Substitutions in a minibinder against an anti-sigma factor antagonist

The site on this anti-sigma factor antagonist from Actinocrispum wychmicini mixes aliphatic side chains with serines, glycines and charged residues. A binder must cover the nonpolar surface without leaving buried polar groups unpaired. All structures and binding effects here are computed rather than measured, and may be mistaken.

Target: MVSDGEALLLRYRVAPDVDATIVHVTGEIDLSTSTTFADAMTHALAGRTSVVVVDLEDVTFMGSIGLGQLVKAHDRAARSQRFLRIADGTAAAHRAIEVSGLDQVLSVFATVDDAIAG

Starting binder: MEEEEEEEEEEELRLLARAVGLDDEYFEELFEIFEAAWDAIASINPERARIFRRLFREDLERAAERRR

Here is the predicted structure of the unmutated complex.
């Protein structure tokens, strides 16, 4: 059974790497897709890797709730002695993180490869 | 006095959230997420915290526009 509309605005895929878990997110992160993004964060953090990379390179819009969800995911990772790293692609997510000042809170990189390297 | 102003602002945002179709439990969850980020930003850069609060209100208003 296919859900109307909401899944088309935001999708995600969790992929393993050697010592990292990568969640690739595509689309718009806003109030209407916030449940999907929360689910993405839950799945990204479900594993046990020391590094979790949130790949936002293909995100076309990022609202304040998405930014808040990143902060909560960052805090959850830190409580488990893990590193949450963001690949913002120097695109929409980068602008949102910079405008909000969260670049001083979150660990942000331009690409997934850079975020994995740390 | 500060508590009173915070309660008034939260209530204004809750009323806006109801206008876009969010139930009270969902709003409380979203507001908790907002506060966590706001607190983190405010500890470093209070001017950016005010911007972040404005963005949250705009996001609620944008959601209302999409539902029309």
């Amino acid at each position: 059974m296919v859900s109307d509309g909401e899944a088309l605005l935001l999708r995600y895929r969790v992929a393993p790497d050697v010592d990292a878990t990568i969640v690739h997110v595509t689309g718009e992160i806003d109030l209407s897709t916030s449940t999907t993004f929360a689910d993405a964060m839950t799945h990204a953090l479900a594993g046990r890797t020391s590094v979790v990379v949130v790949d936002l390179e293909d995100v076309t819009f990022m609202g304040s709730i998405g930014l808040g969800q990143l902060v909560k995911a960052h805090d959850r990772a830190a409580r488990s002695q893990r590193f949450l790293r963001i690949a913002d692609g120097t695109a929409a997510a980068h602008r949102a993180i910079e405008v909000s000042g969260l670049d001083q809170v979150l660990s942000v990189f331009a690409t997934v490869d850079d975020a994995i390297a740390g | 006095m500060e508590e009173e102003e915070e309660e008034e602002e939260e209530e204004e945002l809750r009323l806006l959230a109801r206008a876009v179709g969010l139930d009270d439990e969902y709003f409380e969850e979203l507001f908790e997420i907002f506060e966590a980020a706001w607190d983190a930003i405010a500890s470093i850069n209070p001017e950016r915290a005010r911007i972040f609060r404005r963005l949250f209100r705009e996001d609620l208003e944008r959601a209302a526009e999409r539902r029309r």

The 68-residue binder meets the target mainly through helices 2 and 3. Each design modifies the incumbent, the best binder so far, and is compared with it.

Design 1. In this binder, L22S and L60A are predicted to reduce binding. Loop residue L22 rests against target L31, and L60 in helix 3 grazes it. Neither smaller replacement keeps a steady contact, so lost cover over L31 may outweigh a new salt bridge from binder E32 to target K72.

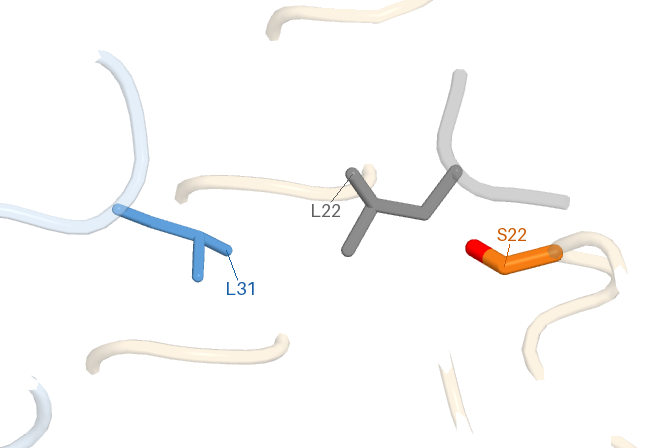
L22S beside target L31, with the old side chain gray, the new one orange and target residues blue. Dashes in these pictures mark polar contacts in a single prediction; some don't hold up in repeat predictions, and the text doesn't count them.

Design 2. One would expect the Y26N/I41K variant to bind far more weakly than the incumbent. In helix 2, Y26 hydrogen-bonds to target S34, and I41 lies against target S100 and L102. The variant has no reliable placement; a charge beside L102 is one possible cause.

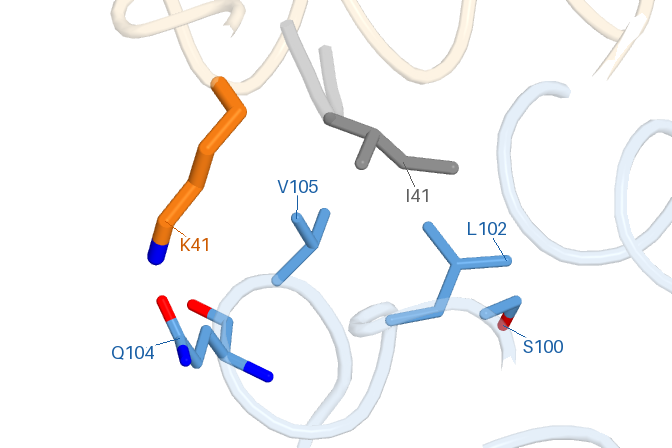
I41K laid onto the earlier pose, with target S100, L102, Q104 and V105.

Design 3. Introducing Y26R, R48K and F52L raises predicted affinity. R26 keeps the hydrogen bond to target S34. In helix 3, K48 retains arginine's bond to the target V99 backbone and adds one to that of E98, as suits an amine facing carbonyls. L52 touches target S100, whereas F52 met S64 and L67. The credit cannot be divided, and all three pass into the new incumbent.

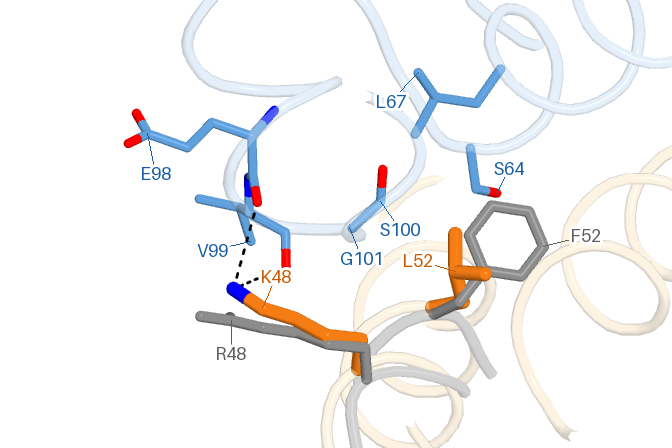
R48K and F52L, with target S64, L67 and E98 through G101.

Design 4. Adding L13N and I44Y should make binding weaker. Position 13, in helix 1, has no steady target contact either way. At the end of helix 2, I44 brushes target Q104 and V105, and Y44 only Q104. Binder I51 loses target V99, but the contacts offer no clear explanation.

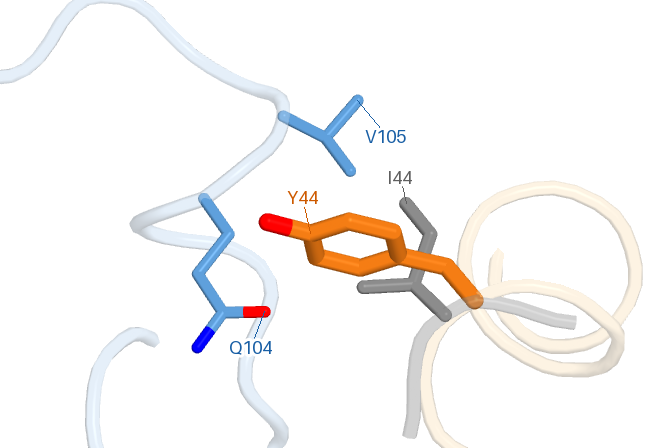
I44Y, with target Q104 and V105.

Design 5. For R26V with L30Y, the prediction is essentially no change from the incumbent, which stays. Valine gives up the hydrogen bond to target S34, while Y30 in helix 2 covers target L31 and I65 as leucine does. Either that bond matters little or tyrosine compensates.

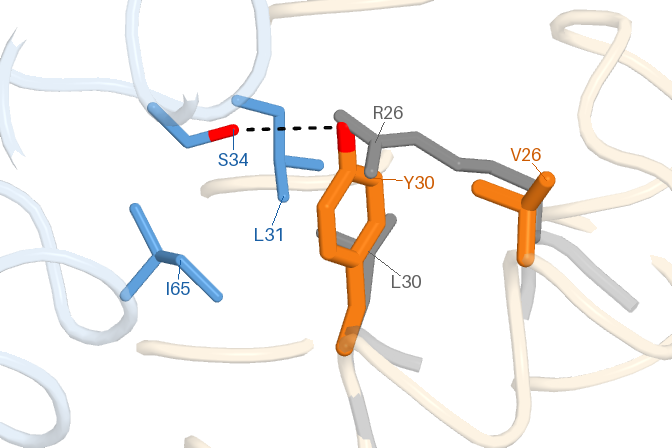
L30Y and R26V, with target L31, S34 and I65.

Design 6. I41A, N45Y and D59P sharply reduce modelled binding, leaving no dependable pose. In the incumbent, I41 touches target G101 and loop residue N45 skims Q104. D59, in helix 3, hydrogen-bonds to the target's S64 side chain and the backbone of S64 and I65. Proline cannot reproduce these bonds and may distort the helix.

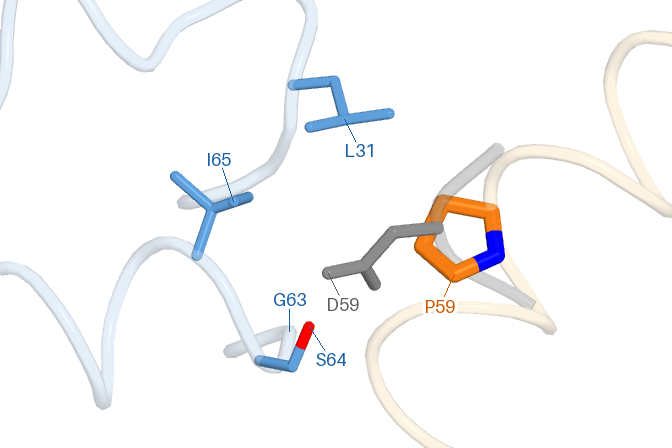
D59P laid onto the earlier pose, with target L31, G63, S64 and I65.

Design 7. The A37Y/K48N/I51F variant is expected to bind much more weakly, and its placement is uncertain. A37, in helix 2, faces target L67, G68, V71 and L102, where tyrosine may not fit. Asparagine may fall short of the backbone that K48 reaches, and phenylalanine adds bulk where I51 meets target V99.

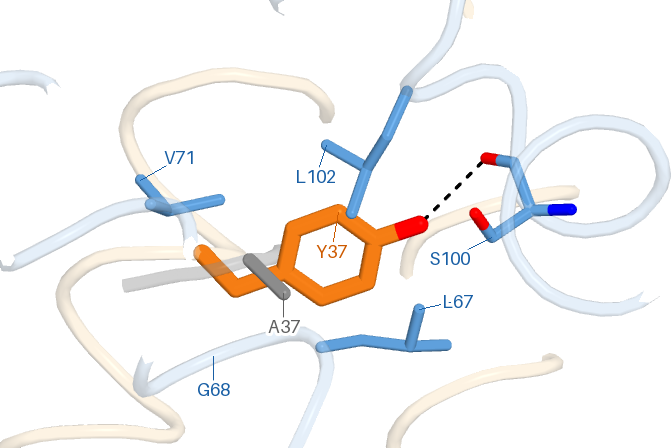
A37Y, with target L67, G68, V71, S100 and L102.

Design 8. Introducing L52P and D59T greatly lowers predicted affinity, and no credible complex emerges. Proline replaces the leucine against target S100 and could break helix 3. Threonine is polar, but lacks the carboxylate that D59 offers to target S64 and I65.

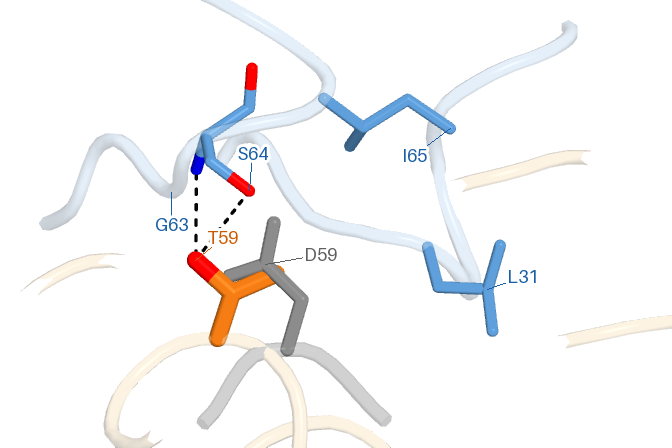
D59T, with target L31, G63, S64 and I65.

Design 9. Adding D59V and R66Y should make binding far weaker. Valine cannot accept the hydrogen bonds of D59, and tyrosine cannot form the salt bridges from R66, late in helix 3, to target E28 and D30. Either loss could explain the absence of a trustworthy pose.

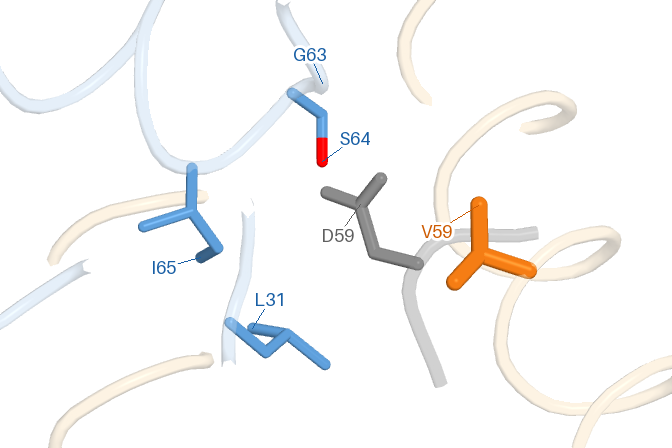
D59V laid onto the earlier pose, with target L31, G63, S64 and I65.

Design 10. F34S with L55F is a predicted regression. Binder position 34 goes from no steady contact to grazing target S64 and I65. In helix 3, L55 lightly touches target S64 and L67, whereas F55 lies on V99. Binder I51 loses V99 and F56 loses I65, suggesting that the substitutions disturb neighboring packing.

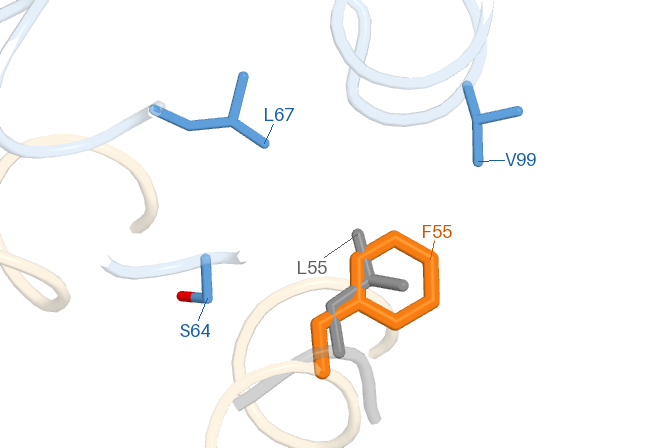
L55F, with target S64, L67 and V99.

Design 11. In this binder, F56L and A63V reduce computed binding. F56, in helix 3, covers target I65, but leucine only skims S64. Since V63 keeps alanine's contact with target L31, the missing ring is the likelier cause.

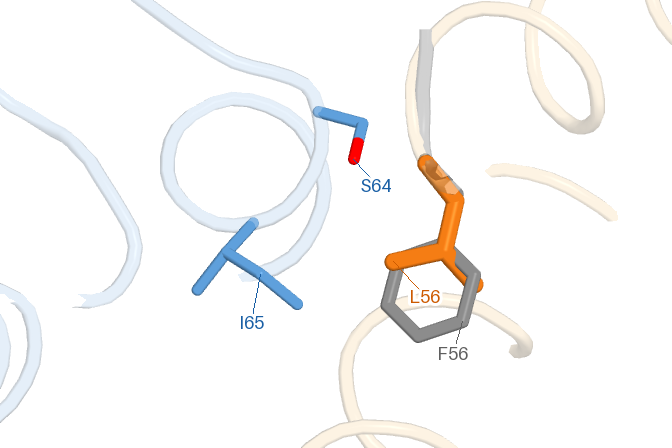
F56L, with target S64 and I65.

Design 12. One would expect the L55I/F56W variant to bind more weakly than the incumbent. Both new side chains settle against target S64, while position 56 leaves I65 and binder L52 leaves S100. A larger ring apparently does not guarantee better nonpolar packing.

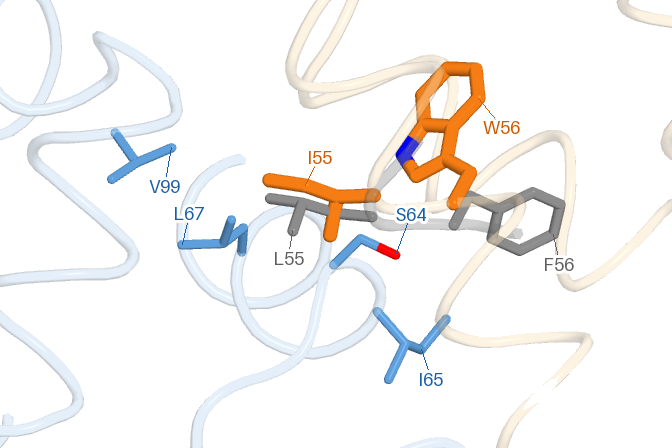
F56W and L55I, with target S64, I65, L67 and V99.

Design 13. Introducing L60I and A63E into helix 3 raises predicted affinity, and both are carried forward. I60 grazes target L31 as leucine did, and E63 lies against it as alanine did. These unchanged contacts do not explain the gain.

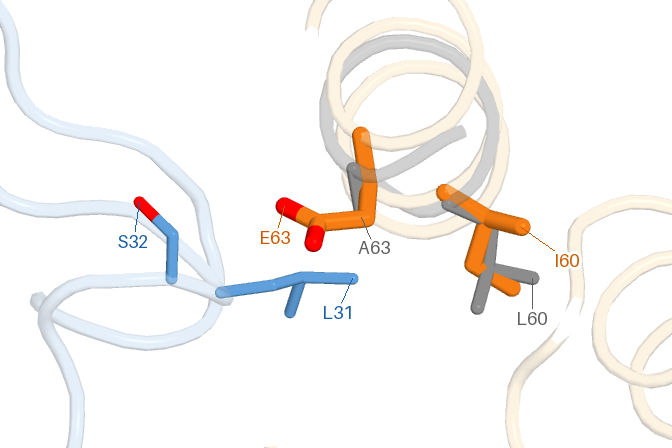
A63E and L60I, with target L31 and S32.

Design 14. Adding I51Y and D59M should make binding much weaker. Y51 strengthens a marginal contact with target V99, and M59 touches target L31 and I65, but the aspartate's hydrogen bonds vanish. Binder R66 also loses its salt bridge to target D30. Nonpolar contact seems a poor exchange for these polar pairings.

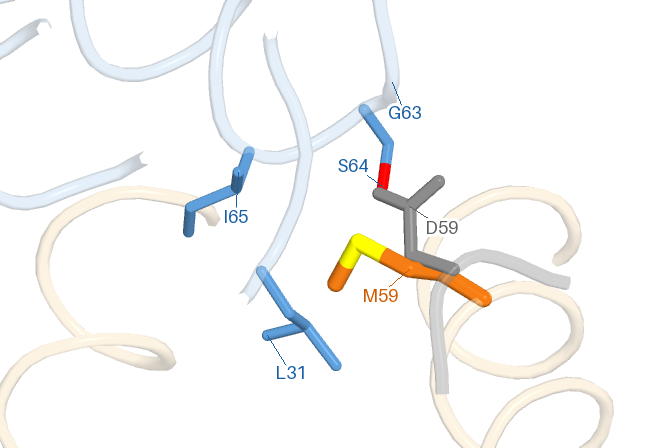
D59M, with target L31, G63, S64 and I65.

Design 15. For I44E with E63K, the prediction is a large regression. E44 loses isoleucine's light contact with target Q104 and V105, while K63 still meets L31. The contacts hardly account for so large an effect, though lysine might repel nearby binder R62 and R66.

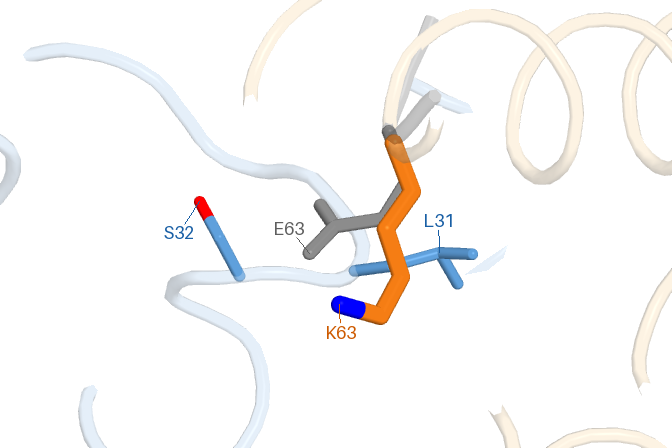
E63K, with target L31 and S32.

Design 16. K48T and E63Y are predicted to reduce binding. Threonine merely brushes target S100 and loses lysine's bonds to the E98 and V99 backbone, probably for lack of reach. Y63 keeps target L31 and adds S32, apparently without making up the difference.

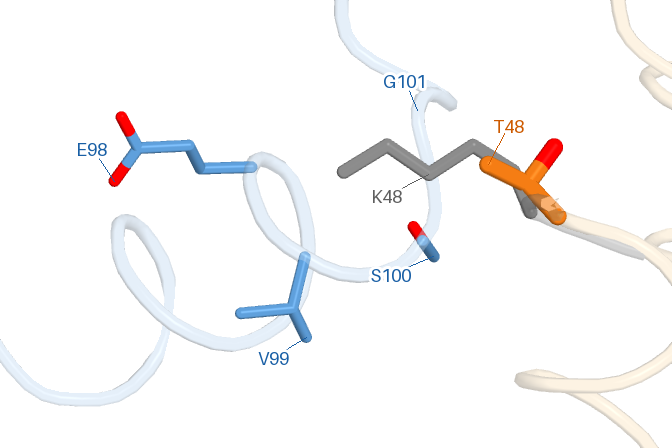
K48T, with target E98 through G101.

Design 17. The R26A/L55I/F56Y variant is expected to bind far more weakly. A26 loses arginine's hydrogen bonds to target S34 and the L31 backbone. I55 and Y56 both press on target S64, and binder D59 loses its bond to the I65 backbone. Since design 5 tolerates losing R26, crowding around S64 is the more plausible cause.

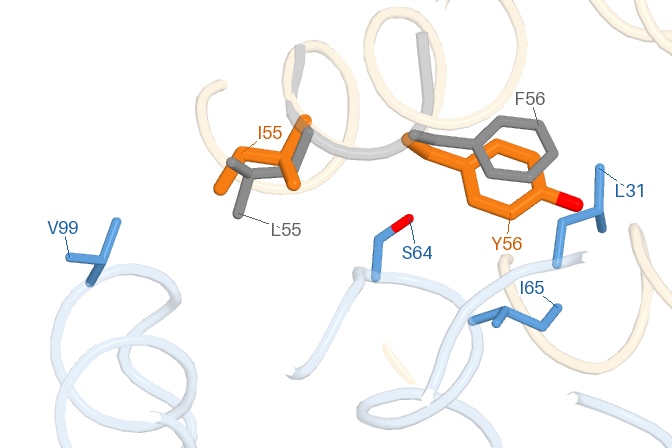
F56Y and L55I, with target L31, S64, I65 and V99.

Design 18. Introducing N45S and L55M raises predicted affinity, and both are retained. S45 drops a faint contact with target Q104. Where L55 only grazes target S64, M55 lies against both S64 and L67. Its flexible, unbranched chain may fit better, although its effect is not isolated. Binder K48 loses its bond to target E98, which therefore seems dispensable.

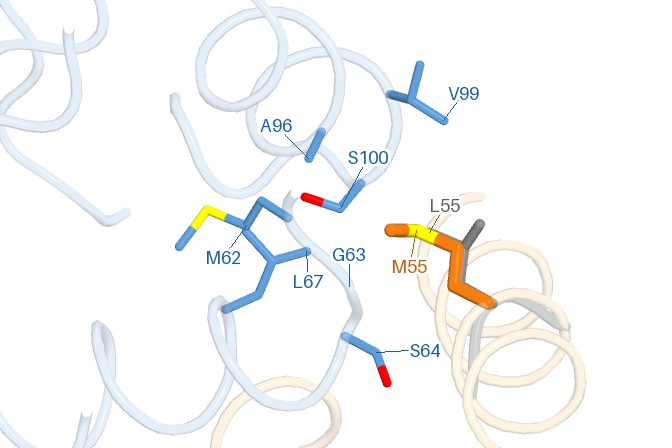
L55M, with target M62, G63, S64, L67, A96, V99 and S100.

Design 18 is the best overall and is predicted to bind far better than the start, with a confidently modelled interface. It carries Y26R, N45S, R48K, F52L, L55M, L60I and A63E.

Final binder: MEEEEEEEEEEELRLLARAVGLDDERFEELFEIFEAAWDAIASISPEKARILRRMFREDIEREAERRR

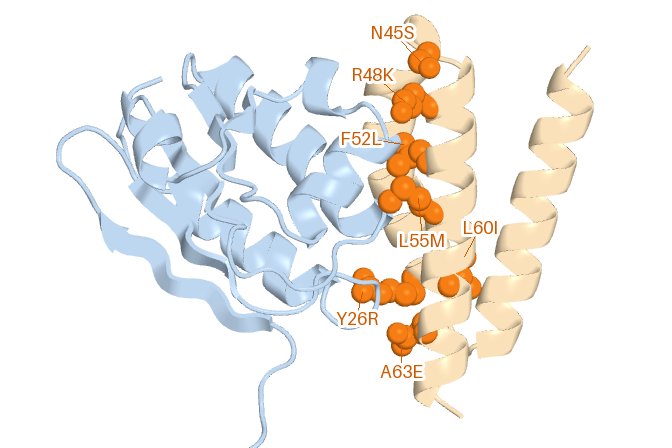
The final complex, with the target pale blue, the binder pale orange and side chains that differ from the start as orange spheres.

The predictions favor nonpolar packing supported by well-placed polar groups, although every design combines substitutions, so individual preferences are inferred. The clearest is aspartate at binder position 59, bonding to target S64 and the S64–I65 backbone; every design replacing it fares far worse. A long cationic side chain at 48 suits the target's V99 backbone, and binder R62 and R66 complement target E28 and D30.

For packing, the predictions favor leucine or tyrosine at binder position 30 over target L31 and I65, phenylalanine at 56 on I65, methionine at 55 against L67, and leucine at 52 beside S100. Binder I33, A36, A37, A40 and I41 cover the target helix around V71 and the region from G101 to V105. Glutamate at 63 is favored alongside I60, for unclear reasons. The changes to avoid are proline within helix 3, short side chains at 48, bulk at 37, lysine at 41 or 63, and substitutions at 55 and 56 that crowd target S64 or uncover I65.